Mutating an antibody Fv against a BrnT family toxin

The target is a bacterial BrnT family toxin: MHYIHTIDGVKPTFDPKKNAINLRRHKVSLTEGDGVLNDPLALTIEDDTAEGEQRFISIGMNSFGRLMVVVYTHRGENLRFISVRHAEPKERRAYEKGI

The starting Fv, with heavy (HC) and light (LC) chains each numbered sequentially: VH: QVQLQESGPGLVKPSETLSLTCTVSGGRLIGKSLQVGWIRQPPGKGLEWIGSIDYSGSTYYNPSLKSRVTISVDTSKNQFSLKMNSMTAADTAVYYCARTFPGWNLLAWLYLHRDSNYWGQGTLVTVSS VL: QSALTQPPSVSGAPGQRVAISCTGSSAYIGAYNYVHWYQQLPRTAPKLLIYGDDNRPSGVPDRFSGSQSGTSASLVITGLQPEDEADYFCQSANRSTHIDVFGTGTKVTVL

Backbone model:
């Protein structure tokens, strides 16, 4: 089930250590995930295989119009990005299909 | 390591009901993006999807078999089952159980590797008088 | 008759390219569906070979590739090897009904 989920009025928080890891691995800042969850066409899946905390994966357009893949968790009313990267061609095709 | 194992009779008389059980070990039976289900293969022929059951308990059946098939889950035993009524010689096949992602849900296939697709080894069911 | 049709057999010599088609209605192959491919070696359960039209799981050689266009999907094997002799099945699901279907199957023979 793919459902667009928007979290109004909440700014993402970033662990500086995780942001440094993300920059090393993906060459983008976690801040580049901003806006993805406000994309009404975003595709989201819950990763209920993760131990402990609930994780989500979304494919969507960020605030700069680039298609991103974000991994994140909810911390109360806050959103915490764990990973942000550019979408690959297969993910762009999924986004364009809407499934 | 997740493993699936079919169990049940290898021989069924015509008109009787087939009952098979699949036991899942080394992992969870079902998840929000997972289905469990049954596939069969008559000797020397192709694969035929029988049906599946998802996390919500919704069942989906091959229209050609729907009238005589029931798939159910027993979470306390980490098992799911197949019941197929009115067996005939044409139902002789290897029966596989499987835990897999729905074919339409690419995000599950891309991202949920811990729940990788698993099939049982298959069990031959012969329908003979 | 299955909603997904494959040629019954294809053959090739070692090193050759073979292609297996999978054709169906737009309910099963099209803009709203993905095609998955399975390899079945003799007397074994099917093994996932390609998912989501063109993705290889870890451990599948890059000589296997998939594609989808219109109401047809294709599995291609380049550099055909003796161990590729097997049955190959496409699979898809109707997104609206959640009904799943396997293709009719193709036997690949290595000459």

All structures and effects here come from a prediction model, not from measurements.

The first mutant changed HC Tyr111 to Leu in CDR-H3 and LC Arg95 to Ile in CDR-L3, and computed binding fell sharply. HC Leu111 kept hydrophobic contact but lost the hydrogen bond to target Glu91, while LC Ile95 lost the one to the target Gly98 backbone. Neither side chain can donate such a bond, which may explain the drop, though the pose also shifted.

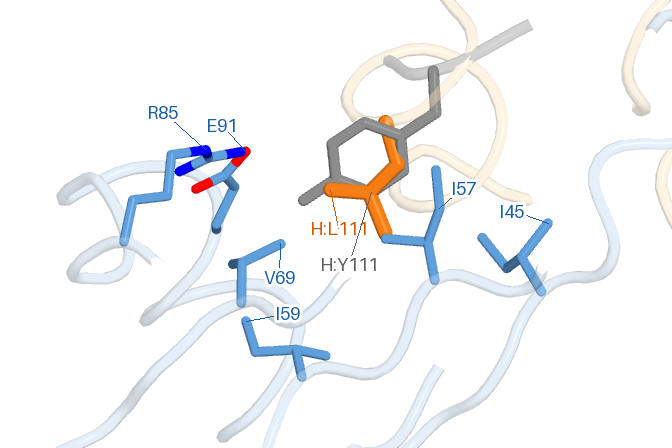
HC Tyr111 to Leu near target Ile57 and Glu91, with the old side chain gray, the new one orange and target residues blue. Only one of the repeated predictions is pictured each time, with dashes for its possible hydrogen bonds; some don't hold up in repeat predictions, and the text doesn't count them.

HC Ser33 to Leu with HC Tyr111 to Asp was predicted to destabilize the complex severely. The model could not place this mutant reliably. HC Ser33, in CDR-H1, had only grazed target Ile45, so I suspect the aspartate, which would put negative charge beside target Ile57 and Glu91.

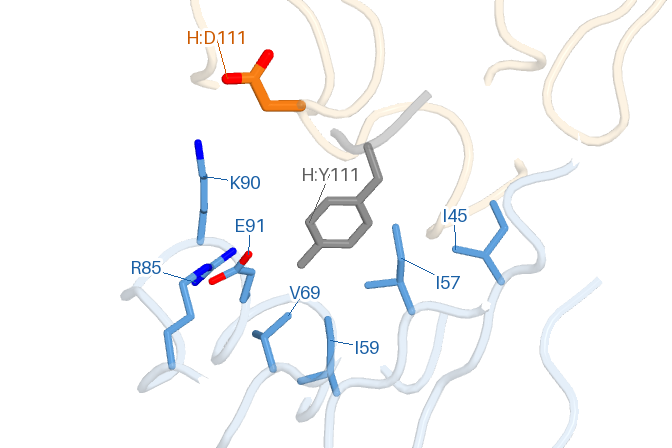
HC Tyr111 to Asp, overlaid on the baseline pose, near target Ile57 and Glu91.

With HC Gly31 to Asn and LC Ala31 to Asn, computed binding went far down. Again there was no dependable pose. The original CDR1 residues had merely brushed target Asp48 and Lys97, respectively, so their contacts don't explain the loss.

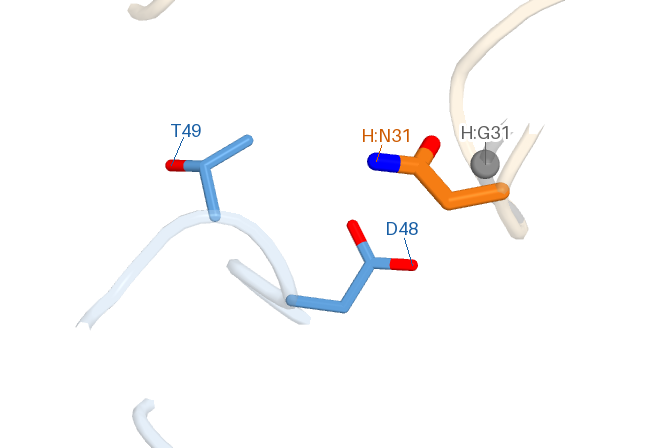
HC Gly31 to Asn, overlaid on the baseline pose, with target Asp48 and Thr49.

HC Tyr111 to Trp plus LC Tyr32 to Arg was predicted to stabilize the complex, and became the baseline. The tryptophan kept the hydrogen bond to target Glu91 and extended its packing from target Ile57 to Ile45, Ser58, Ile59 and Val69. An indole suits this site, offering a broad hydrophobic face and an NH donor. LC Arg32 hardly reached the target, so the tryptophan is the likelier contributor, although it was not tested alone.

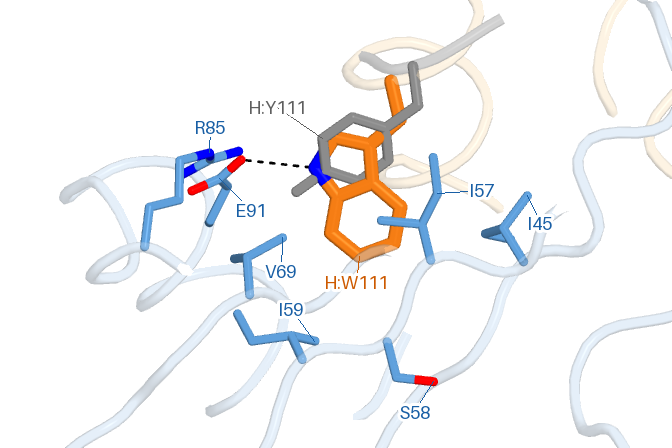
HC Tyr111 to Trp among target Ile45, Ile57, Ile59, Val69 and Glu91.

Next came HC Lys32 to Ser and LC Tyr34 to Phe, which lowered computed binding. The short, neutral serine gave up the salt bridge to target Glu46 and the backbone hydrogen bond to target Asp48. The phenylalanine left target Lys97 and Ile99, where the tyrosine had rested, and LC Asp54 traded its salt bridge with target Arg93 for one with Lys90. Either mutation could be responsible.

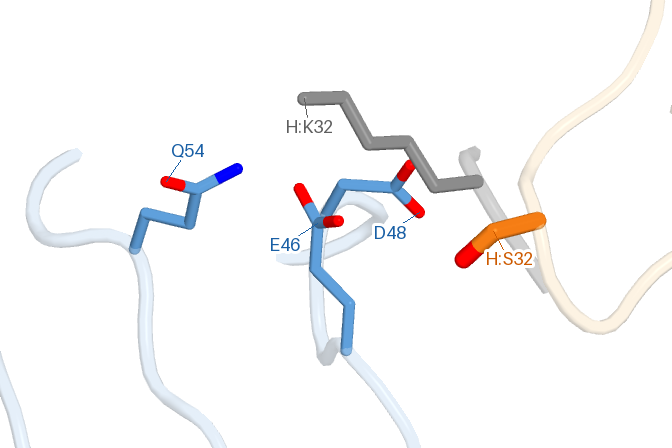
HC Lys32 to Ser beside target Glu46 and Asp48.

Combining HC Leu107 to Arg with HC Asp115 to Tyr, both in CDR-H3, was predicted to be strongly destabilizing. No trustworthy pose emerged. HC Leu107 had lain against target Leu43, Ile45 and Ala94, a nonpolar surface that probably accommodates charge poorly. HC Asp115 had no persistent contact in this baseline.

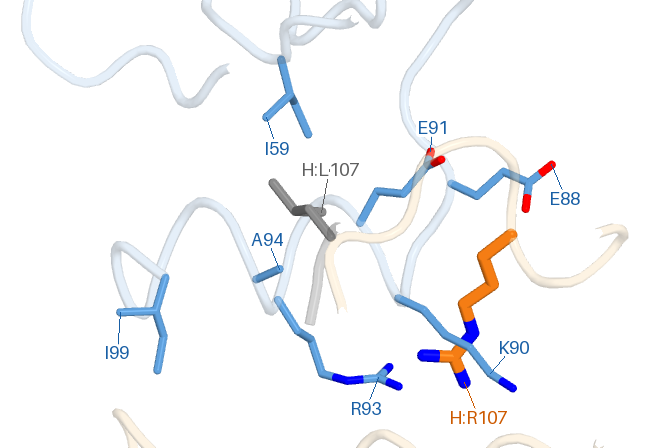
HC Leu107 to Arg, overlaid on the baseline pose, near target Ile59, Lys90 and Ala94.

Computed binding dropped steeply for HC Gly31 to Glu with HC Leu106 to Pro. The proline made closer contact with target Ala94 than the leucine had, but the glutamate brought negative charge near target Asp48, and HC Arg28 lost its hydrogen bond to that residue's backbone. Repulsion is plausible, yet the mutant with neutral asparagine here also suffered, so the loop may need glycine's flexibility.

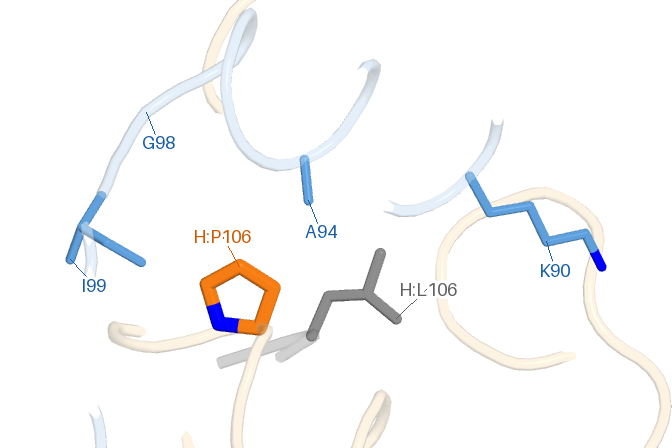
HC Leu106 to Pro near target Lys90 and Ala94.

HC Ser33 to Gly and LC Tyr34 to Lys together brought a large predicted destabilization. The model gave no reliable arrangement. HC Ser33 had been hydrogen bonding to the target Glu46 backbone, which glycine has no side chain to do. The lysine would also replace a ring lying on target Lys97 and Ile99 with a potentially repulsive positive charge.

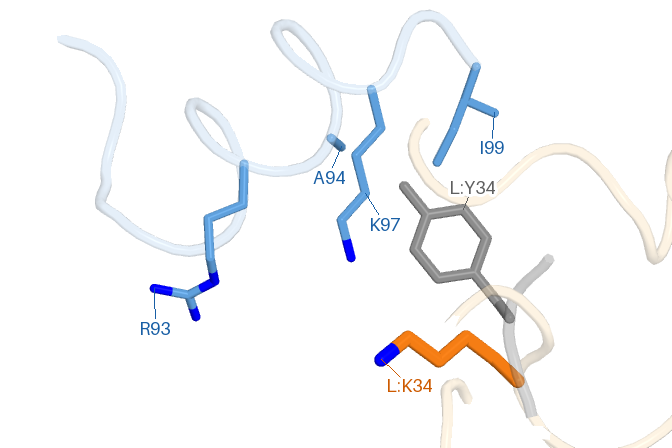
LC Tyr34 to Lys with target Arg93, Lys97 and Ile99.

For HC Asn105 to Phe with HC Leu107 to Lys, computed binding was much lower. This pose was also uncertain. HC Asn105 had only skimmed target Ile45, whereas the lysine, like arginine before it, would introduce charge where leucine met a hydrophobic surface.

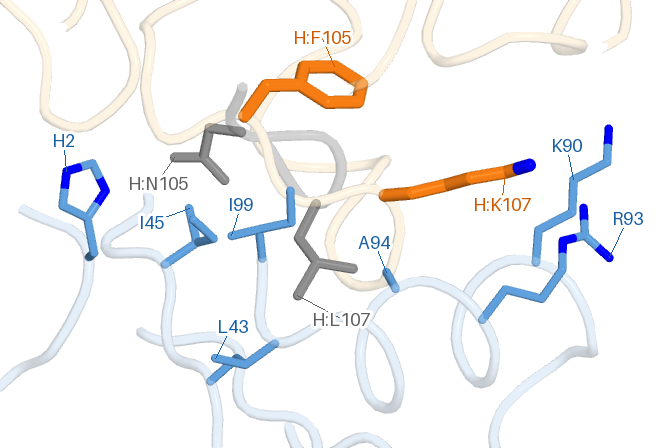
HC Leu107 to Lys and HC Asn105 to Phe, overlaid on the baseline pose, near target Leu43, Ile45 and Ala94.

HC Leu34 to Ser with LC Arg95 to Lys raised computed binding, and both mutations joined the baseline. Neither residue at HC 34 held a lasting target contact. The lysine did what the arginine had done, donating a hydrogen bond to the target Gly98 backbone and leaning on target Ile99. The contacts don't account for this gain.

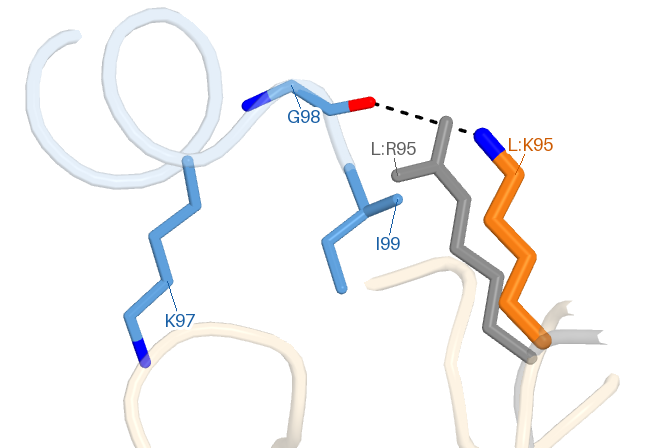
LC Arg95 to Lys beside target Gly98 and Ile99.

Changing HC Asp115 to Pro and LC Pro57 to Ala was predicted to destabilize the complex greatly. HC Asp115 now touched target Thr49, and the proline lost that contact, though HC Arg114 picked it up. LC 57, in CDR-L2, made no steady contact either way. Adding or removing proline alters backbone freedom, so loop shape may be the cause.

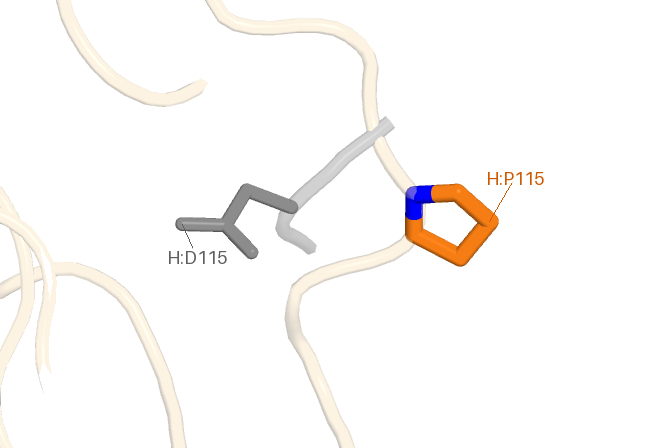
HC Asp115 to Pro, with the old binder overlaid on the new pose and no target residue close enough to draw.

HC Trp104 to Phe plus LC Tyr34 to Val left computed binding essentially unchanged, and was not kept. Both rings at HC 104 only grazed target Ile99. The valine still sat against target Lys97 and Ile99, but lacked the hydrogen bond that the tyrosine made to the Ile99 backbone in this baseline. HC Leu106 gained packing and a backbone hydrogen bond with target Ile99, perhaps compensating.

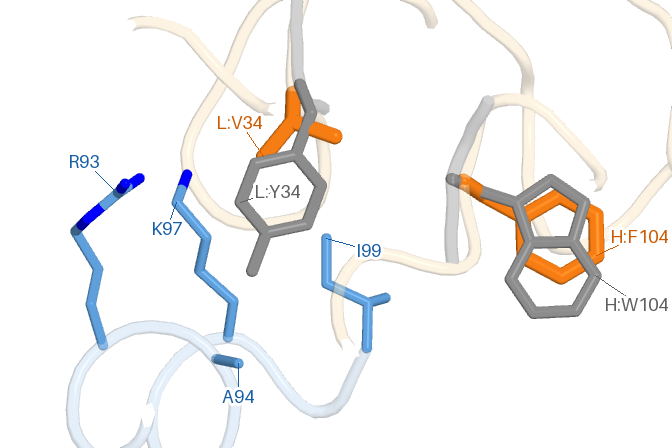
LC Tyr34 to Val and HC Trp104 to Phe near target Lys97 and Ile99.

The mutant carrying HC Leu112 to Tyr and LC Lys95 to Leu showed a large fall in computed binding. The tyrosine retained target Ile45 and Asp47, reached Ile57 and hydrogen bonded to Asp47. However, HC Arg28 lost its salt bridge to target Asp48, and LC Leu95, like isoleucine earlier, lost the bond to target Gly98. These losses may have outweighed the added contacts.

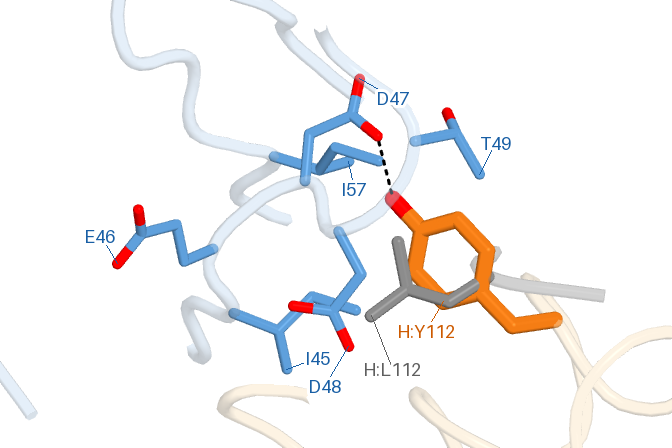
HC Leu112 to Tyr with target Ile45, Asp47 and Ile57.

HC Lys32 to Ser, this time with HC Leu107 to Ile, was predicted to destabilize the complex heavily. The serine hydrogen bonded to target Asp48, but the salt bridge to target Glu46 disappeared again. The isoleucine kept target Ala94 while exchanging Leu43 and Glu91 for Ile45, so side chain shape may matter here as well as hydrophobicity.

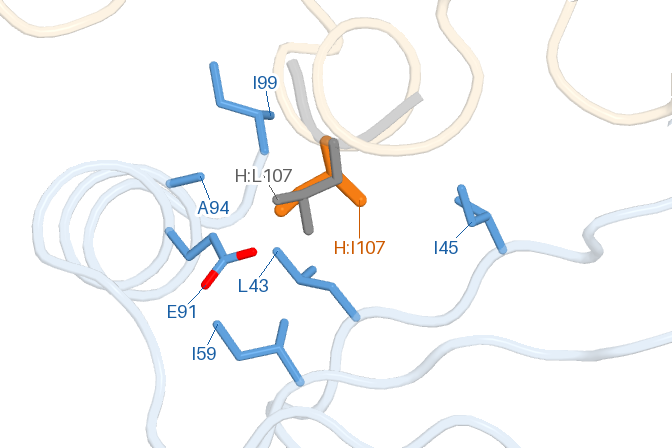
HC Leu107 to Ile near target Leu43, Ile45 and Ala94.

With HC Ala108 to Leu and HC Trp111 to Met, computed binding went down. The leucine pressed against target Ile45, which alanine had hardly reached. Methionine retained target Ile45, Ile57 and Val69 but lost Ser58, Ile59 and the hydrogen bond to Glu91, consistent with this site preferring a large ring with a donor.

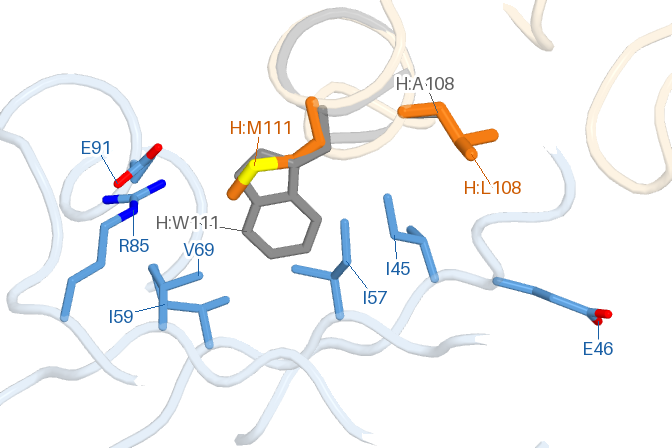
HC Trp111 to Met and HC Ala108 to Leu near target Ile45, Ile57 and Glu91.

The best design overall carried HC Leu34 to Ser, HC Tyr111 to Trp, LC Tyr32 to Arg and LC Arg95 to Lys. Its computed binding was far above the start's, with a confidently predicted interface.

Its sequence: VH: QVQLQESGPGLVKPSETLSLTCTVSGGRLIGKSSQVGWIRQPPGKGLEWIGSIDYSGSTYYNPSLKSRVTISVDTSKNQFSLKMNSMTAADTAVYYCARTFPGWNLLAWLWLHRDSNYWGQGTLVTVSS VL: QSALTQPPSVSGAPGQRVAISCTGSSAYIGARNYVHWYQQLPRTAPKLLIYGDDNRPSGVPDRFSGSQSGTSASLVITGLQPEDEADYFCQSANKSTHIDVFGTGTKVTVL

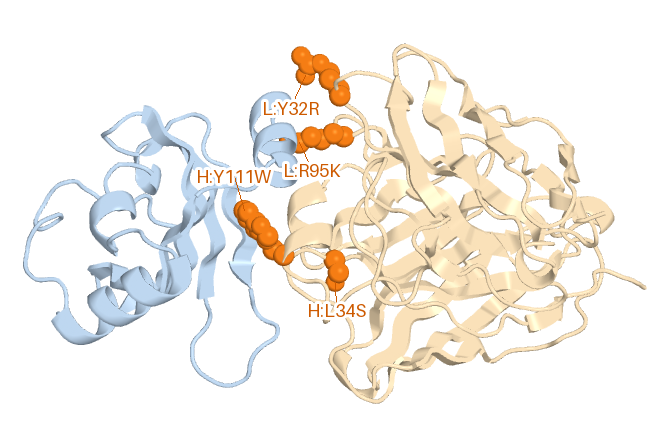
The final complex, with the target pale blue, the binder pale orange and side chains that differ from the start as orange spheres.

The mutations all came in pairs, so single-position preferences remain inferences. The predictions favor a hydrophobic CDR-H3 core, with HC Trp111 covering the target's strands around Ile45, Ile57, Ile59 and Val69 while hydrogen bonding to Glu91, flanked by leucines at HC 107 and 112. They favor positive HC Arg28 and HC Lys32 opposite target Asp48 and Glu46, and negative LC Asp53 and LC Asp54, never mutated, opposite target Lys97 and Arg93. Near the target's C-terminus, they favor a long donor such as lysine at LC 95 for the Gly98 backbone, and tyrosine or possibly valine at LC 34 against Lys97 and Ile99.

The predictions argue against positive charge at HC 107 or LC 34, replacing HC Gly31, Ser33 or Asp115, shortening HC Lys32, and putting aliphatic residues at HC 111 or LC 95, where the side chains need to pack and hydrogen bond at once.